# Design review: a minibinder against DNA ligase 1-like

The target was DNA ligase 1-like from Boreoeutheria, possibly a single domain of the protein.

Target sequence: MDCDSAEVSVIPGIQKEEKAAVEKRSQQVLAALKKLNIEADELKKDYLDGVGDTLDLMVIGAYLGRGKRAGRYGGFLLACYDEDTEGLQAICKLGTGFSDEELEEQHQSLQALVLPAPRPYVQAGGAVAPDHWLDPTTVWEVKCADLSLSPIYPAARGLVDKEKGISLRFPRFVRVRKDKMPEEATTGAEVADLYWRQSQIQNQQYEDSDTDLEDFF

Starting binder sequence: MTEEERKEFFEEIVLSILEAFESDEPEESIIEVLKNNFPDEYKLYKSILFTVIWIAENLEKNDEDFLVDQGEEQLEEIFLEVEKEKKKKKKQ

The predicted pose of the binder on its target:
């Protein structure tokens, strides 16, 4: 695998550095993972397959691309379905997982869905407002490494934590679910259930003999 | 921890990793930085290193600024989870 990403200016809190130096740092991170006995491919498999299930999420917004994605969308805002309000709650941003053909197809189809303002039943919470709000008729199947409590996203807020929602880590596009209507998207309750199951699995894998299993949220 | 304290904490970790790149054995130095700062928090250093790998693998085909923004969001969320686990262990 070639992780030669000369443009790794993405370490948080760091100004962009010279690309050659960033490339060298990326290779050294991979070597450190190897010495920690964390094989990069195996760790990615554990993280990316961690919850086991995919989620079916509504596309509610898009961010205009910059740099390599100029002239196309660079990322998308996704939401789960909230049964209590019959609305949509933002859960994550997503920009990866597409083949070139898939990205082009989605770019073309989503441009037809642009709205002048979000639907009143869309809750974006603290998410950065997308450049284009989209009529939520498109459902994507998405995989992620795991789920985290989020002070930003409103998805499943109140079901696991009284003040925080839940977001997806390392989400990636799998495919379009042309067979699903918006109300058939993954619900906030299902997101909360996945979060609880994830916590039980991670505690067993990591270390479950240390203390009582009070890591359940 | 306040938002400003989290920012400083991550900046210190990133700077320590950058300094480790200049050492005679960069891989071992990166490992030492992680273990010295997160001795009992295997989840956190796995997630930090995985975030770097994820970003590196996706830069070629994707919006760099979008990936940076996403990575920053995800690191803050994982840090908050780790802090919650520290509080549980302190109850003993």
């Amino acid at each position: 695998m070639d992780c030669d990403s000369a443009e790794v200016s993405v370490i948080p809190g760091i100004q962009k550095e010279e690309k050659a130096a960033v490339e060298k740092r990326s290779q050294q991170v991979l070597a450190a993972l190897k010495k920690l006995n964390i094989e990069a491919d195996e760790l990615k498999k554990d993280y990316l397959d961690g919850v086991g299930d995919t989620l079916d999420l509504m596309v509610i917004g898009a961010y205009l691309g910059r740099g390599k994605r100029a002239g196309r969308y660079g990322g998308f805002l996704l939401a789960c379905y909230d049964e209590d309000t019959e609305g949509l709650q933002a859960i994550c941003k997503l920009g990866t997982g597409f083949s070139d053909e898939e990205l082009e197809e989605q770019h073309q189809s989503l441009q037809a869905l642009v709205l002048p303002a979000p639907r009143p039943y869309v809750q974006a919470g603290g998410a950065v407002a997308p450049d284009h709000w989209l009529d939520p008729t498109t459902v994507w199947e998405v995989k992620c490494a795991d789920l985290s409590l989020s002070p930003i996203y409103p998805a499943a807020r109140g079901l696991v934590d009284k003040e925080k929602g839940i977001s997806l880590r390392f989400p990636r596009f799998v495919r379009v679910r042309k067979d699903k209507m918006p109300e058939e998207a993954t619900t906030g309750a299902e997101v909360a259930d996945l979060y609880w199951r994830q916590s039980q699995i991670q505690n067993q894998q990591y270390e479950d003999s240390d203390t009582d299993l009070e890591d359940f949220f | 921890m306040t938002e400003e304290e989290r920012k400083e904490f991550f900046e210190e970790i990133v700077l320590s990793i950058l300094e480790a790149f200049e050492s005679d054995e960069p891989e071992e130095s990166i490992i030492e930085v992680l273990k010295n700062n997160f001795p009992d928090e295997y989840k956190l250093y796995k997630s930090i290193l995985f975030t770097v790998i994820w970003i590196a693998e996706n830069l070629e085909k994707n919006d760099e600024d979008f990936l940076v923004d996403q990575g920053e969001e995800q690191l803050e969320e994982i840090f908050l989870e780790v802090e919650k686990e520290k509080k549980k262990k302190k109850k003993q």

All structures and binding changes here were computed rather than measured, and reflect how a structure prediction model judged each variant's interface.

## 1. Position 53

Tryptophan in place of Ile53, in the binder's third helix, made the modelled interaction stronger and gave a new running best. Isoleucine had touched only the target's Leu33, whereas tryptophan lay against its Arg25, Ser26, Val29, Leu43 and Lys44. The pose shifted, and binder Glu57 lost its salt bridge to target Lys44. The broad ring probably compensated by filling more of the space between the target's helices.

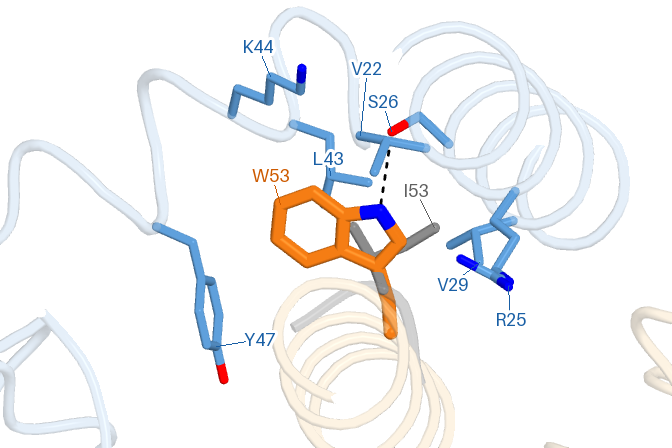
Tryptophan (orange) in place of Ile53 (gray), with target residues including Arg25, Val29 and Lys44 in blue. Here and below, any dashes link polar atoms that lie close in one sampled model; a bond that most other predictions lack is treated as absent in the text.

## 2. Position 50

Leucine in place of Phe50, also in the third helix, left predicted binding about the same and was not kept. Leucine retained contact with the target's Leu43 and Tyr47 but missed Ala40. This patch seemed to accept a sizeable nonpolar side chain with or without a ring.

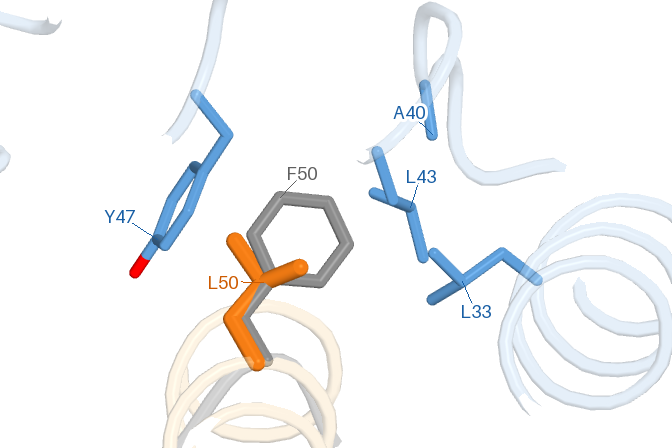
Leucine in place of Phe50, with the target's Leu33, Ala40, Leu43 and Tyr47.

## 3. Position 21

With valine in place of Phe21 in the first helix, the variant scored below the running best. Phenylalanine had rested on the target's Arg25 and Val29; valine, in a shifted pose, met Ala32 and Lys35. The binder's second helix also lost contacts, including Glu28's salt bridge to target Lys35. The larger ring may have helped seat both helices.

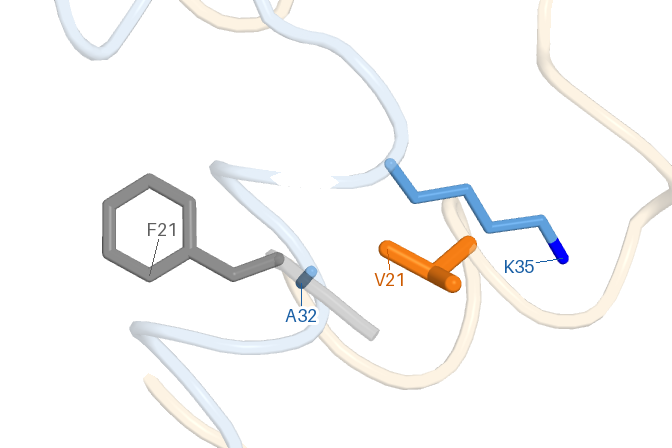
Valine in place of Phe21 by the target's Ala32 and Lys35, with the old binder laid onto the new pose.

## 4. Position 85

Asparagine in place of Glu85, in the fourth helix, was predicted to diminish binding and was dropped. Neither residue touched the target consistently, so local contacts did not explain the result. The pose did move, taking binder Phe21 from the target's Arg25 and Val29 to its Ala32.

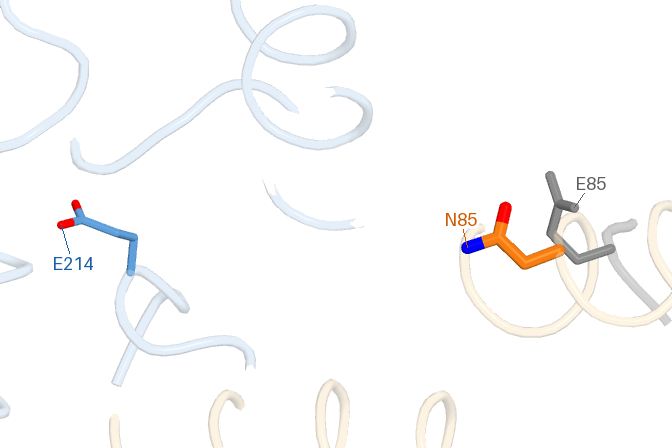
Asparagine in place of Glu85, with the target's Glu214.

## 5. Positions 21, 49, 66 and 74

This variant put tryptophan in place of Phe21, phenylalanine in place of Leu49, tryptophan in place of Phe66 and asparagine in place of Gln74. It came out far behind in the prediction, and the model could not place it reliably.

In the running best, Phe66 had sat against the target's Tyr63, Gly74, Gly75 and Lys93 through Gly95, while Gln74 hydrogen-bonded to the backbone of target Phe170. Bulkier rings may have crowded the interface, or asparagine may have fallen short, but no single edit could be blamed.

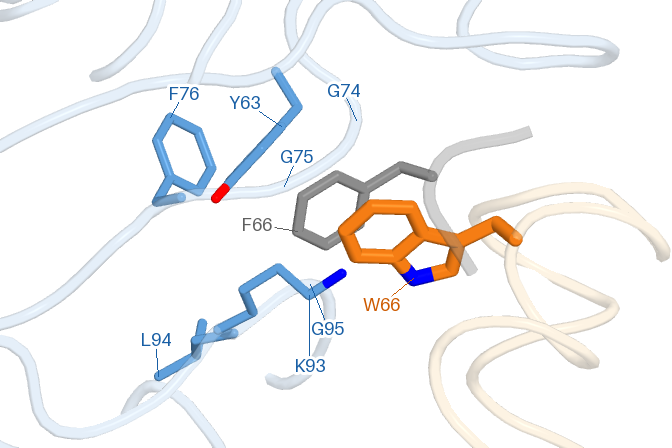
Tryptophan in place of Phe66, with target residues including Tyr63, Gly75 and Lys93.

## 6. Position 35

Glutamate in place of Lys35, in the second helix, scored about level with the running best, which stayed as it was. Lysine had only grazed the target's Leu36, and glutamate settled against it. Binder Lys43 also gained a salt bridge to target Asp212, yet the added contacts brought no clear predicted benefit.

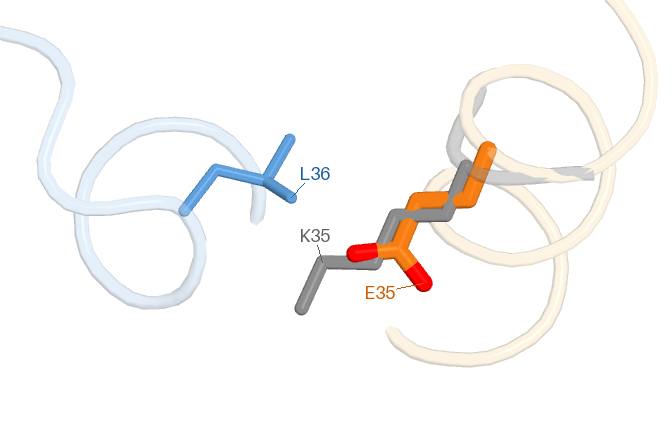
Glutamate in place of Lys35, beside the target's Leu36.

## 7. Position 70

Methionine in place of Gln70, in the fourth helix, made the design far less likely to bind, by the model. Glutamine had hydrogen-bonded to the backbone of target Lys93. Methionine touched the target's Lys93, Leu94 and Pro171 without replacing that bond, and the pose shifted. A backbone group left without its polar partner may have cost more than the extra packing returned.

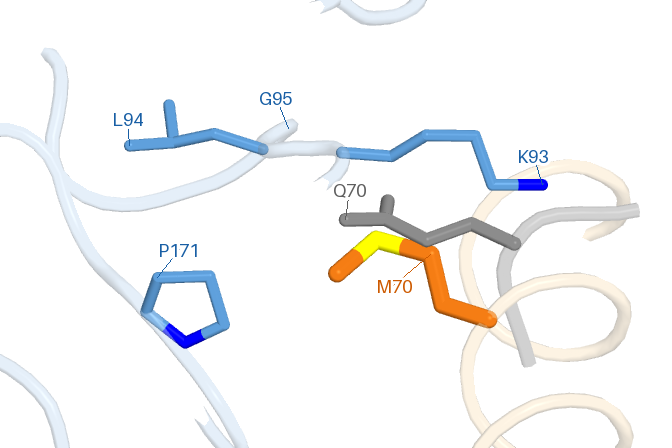
Methionine in place of Gln70, with the target's Lys93, Leu94, Gly95 and Pro171.

## 8. Positions 21, 43, 62 and 63

This variant combined isoleucine in place of Phe21, alanine in place of Lys43, aspartate in place of Asn62 and valine in place of Asp63. The modelled interaction became far weaker, with no dependable placement on the target.

In the loop between the binder's third and fourth helices, Asn62 had touched target Thr96, and Asp63 had hydrogen-bonded to the backbone of target Arg66. Valine's side chain cannot form such a bond, a plausible cause, though the edits' effects could not be separated.

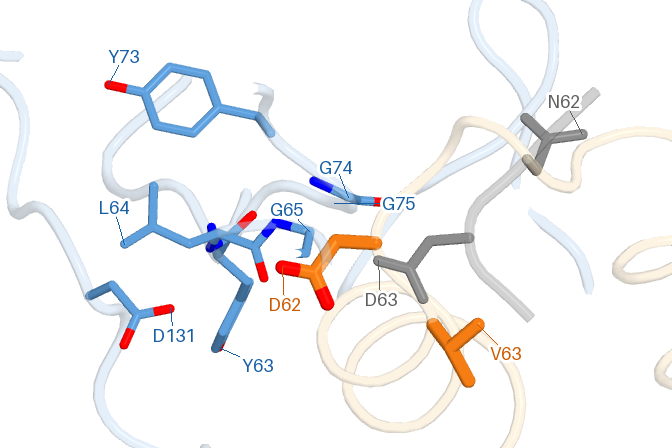
Valine in place of Asp63 and aspartate in place of Asn62, laid onto the earlier design's pose near the target's Tyr63, Gly65 and Gly74.

## 9. Position 62

Leucine in place of Asn62, in that same loop, was predicted to boost binding, and the variant became the running best. Leucine kept the contact with target Thr96 and added Gly95, suggesting that this spot suited a nonpolar side chain. The pose also shifted, bringing binder Ile30 onto the target's Gln28 and Val29 while some third-helix contacts lapsed, so the gain may not have been purely local.

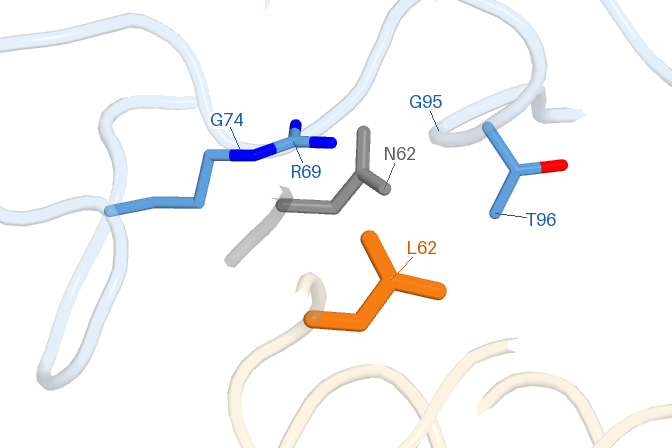
Leucine in place of Asn62, with the target's Arg69, Gly74, Gly95 and Thr96.

## 10. Position 59

With alanine in place of Leu59, late in the third helix, the variant scored far below the running best. The backbone hydrogen bond to target Lys68 survived, but contact with target Arg25 disappeared. In the shifted pose, binder Ile30 also left the target's Gln28, Val29 and Ala32. Alanine was probably too small to lean on the arginine's long side chain.

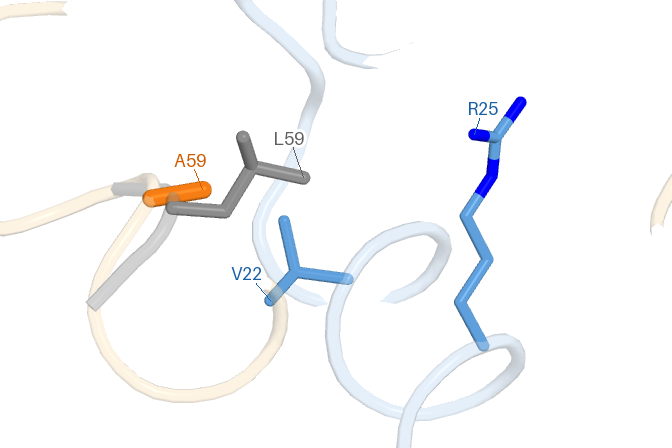
Alanine in place of Leu59, with the target's Val22 and Arg25.

## 11. Positions 28, 59, 60 and 77

This variant carried aspartate in place of Glu28, isoleucine in place of Leu59, aspartate in place of Glu60 and methionine in place of Glu77. It came out ahead in the prediction, and all four edits entered the running best.

Where Glu28 had no lasting contact, Asp28 formed a salt bridge to target Lys35, which binder Glu27 gave up. Ile59 preserved leucine's contacts, including the one with target Arg25 that alanine had lost. Asp60 kept the salt bridge to that arginine and touched target Glu18 instead of Ala21.

Met77 traded glutamate's hydrogen bonds to the target's Ser150 and Ser167 for packing against both serines and Ser148, plus a backbone hydrogen bond to Ser148. Its flexible side chain may have fitted these strands well, but the gain could be credited only to the set.

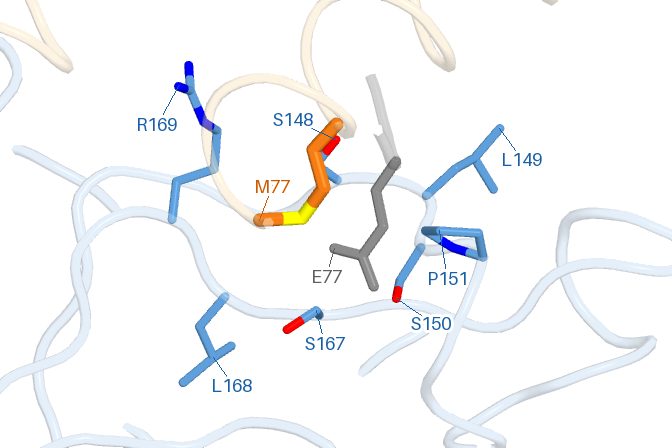
Methionine in place of Glu77, with target residues including Ser148, Ser150 and Ser167.

## 12. Position 49

Isoleucine in place of Leu49, in the third helix, weakened the modelled interaction and was not kept. Both residues touched target Leu33, but the binder's Tyr45, Lys46 and Trp53 lost their respective packing against the target's Leu36, Ile38 and Ser26. Branching closer to the backbone may have disturbed how this stretch of helix sat.

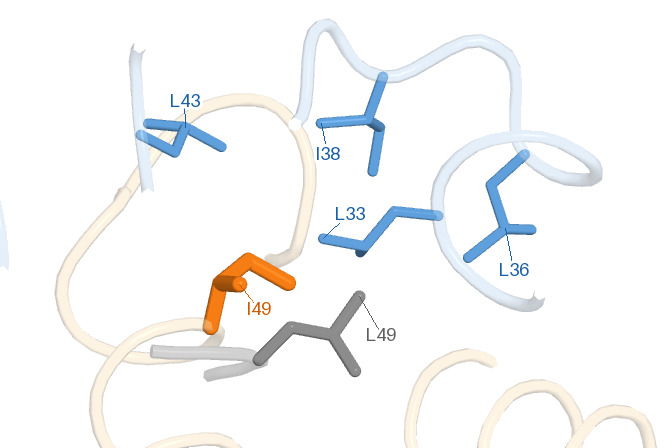
Isoleucine in place of Leu49, with the target's Leu33, Leu36, Ile38 and Leu43.

## 13. Position 43

Arginine in place of Lys43, in the third helix, left the design less likely to bind, by the model. Lysine had lacked a stable partner, whereas arginine hydrogen-bonded to target Gln202. However, binder Asp28 ceded its salt bridge to Glu27, and Tyr45 and Lys46 came away from the target's Leu36 and Ile38. Those changes may have outweighed the new bond.

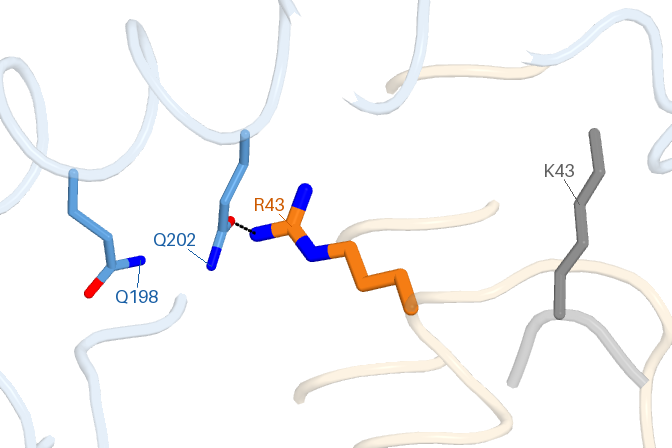
Arginine in place of Lys43 by the target's Gln198 and Gln202, with the old binder laid onto the new pose.

## 14. Position 45

Lysine in place of Tyr45, in the third helix, made little difference to predicted binding, so tyrosine stayed. Contact with target Leu36 gave way to a hydrogen bond with the backbone of target Leu213. As the pose shifted, binder Ile30 gained contacts while Leu49 and Thr51 lost some, and the changes apparently balanced.

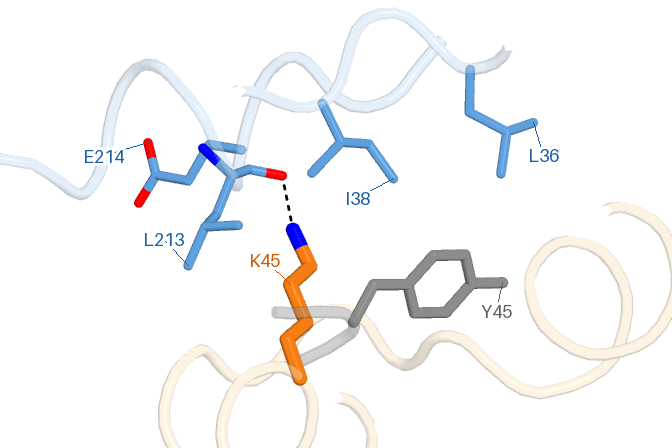
Lysine in place of Tyr45, with the target's Leu36, Ile38, Leu213 and Glu214.

## 15. Position 63

Proline in place of Asp63, in the binder's loop, was predicted to diminish binding sharply and was discarded. Aspartate had hydrogen-bonded to the backbone of the target's Arg66, Gly67, Lys68 and Arg69. Proline touched only Gly65, and binder Ile59 lost its backbone bond to target Lys68. The carboxylate probably anchored this target loop in a way that a rigid, nonpolar ring could not.

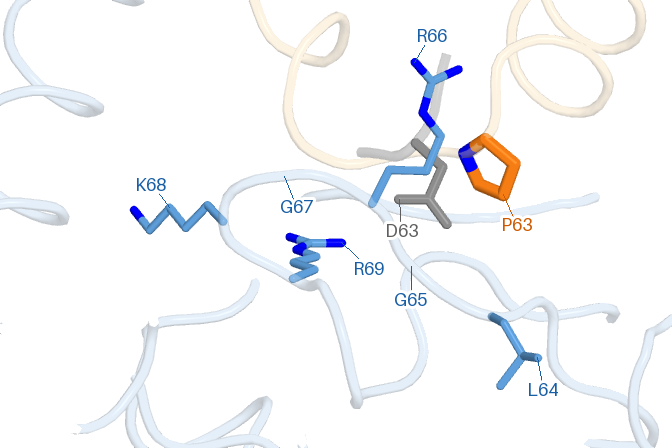
Proline in place of Asp63, with the target's Leu64 through Arg69.

## The resulting design

Variant 11 was the overall best and scored far above the starting design in the prediction. Its retained edits were Asp28, Trp53, Ile59, Asp60, Leu62 and Met77, and its interface was modelled with confidence.

Final binder sequence: MTEEERKEFFEEIVLSILEAFESDEPEDSIIEVLKNNFPDEYKLYKSILFTVWWIAENIDKLDEDFLVDQGEEQLEMIFLEVEKEKKKKKKQ

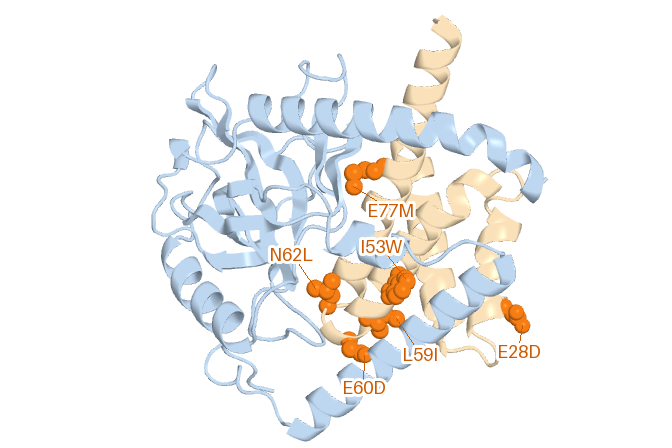
The whole final complex, with the target pale blue, the binder pale orange and side chains that differ from the start as orange spheres.

## What this target wants from a binder

Against the target's helices, the predictions favored substantial nonpolar side chains on the binder: tryptophan at 53, phenylalanine at 21, leucine at 49, leucine or isoleucine at 59, and phenylalanine or leucine at 50. In the best design, acidic residues at 28 and 60 paired with the target's Lys35 and Arg25.

In the binder's loop, they favored leucine at 62 against target Gly95 and Thr96, and aspartate at 63 facing the target backbone from Arg66 to Arg69. In the fourth helix, glutamine was strongly preferred to methionine at 70. Binder Phe66, Gln74 and Met77 also carried the modelled interface, though none was tested alone.

The single edits to avoid most were alanine at 59, proline at 63 and methionine at 70. The predictions also went against valine at 21, arginine at 43, isoleucine at 49 and asparagine at 85. Overall, they favored added nonpolar contact where it spared the polar side chains reaching the target's backbone.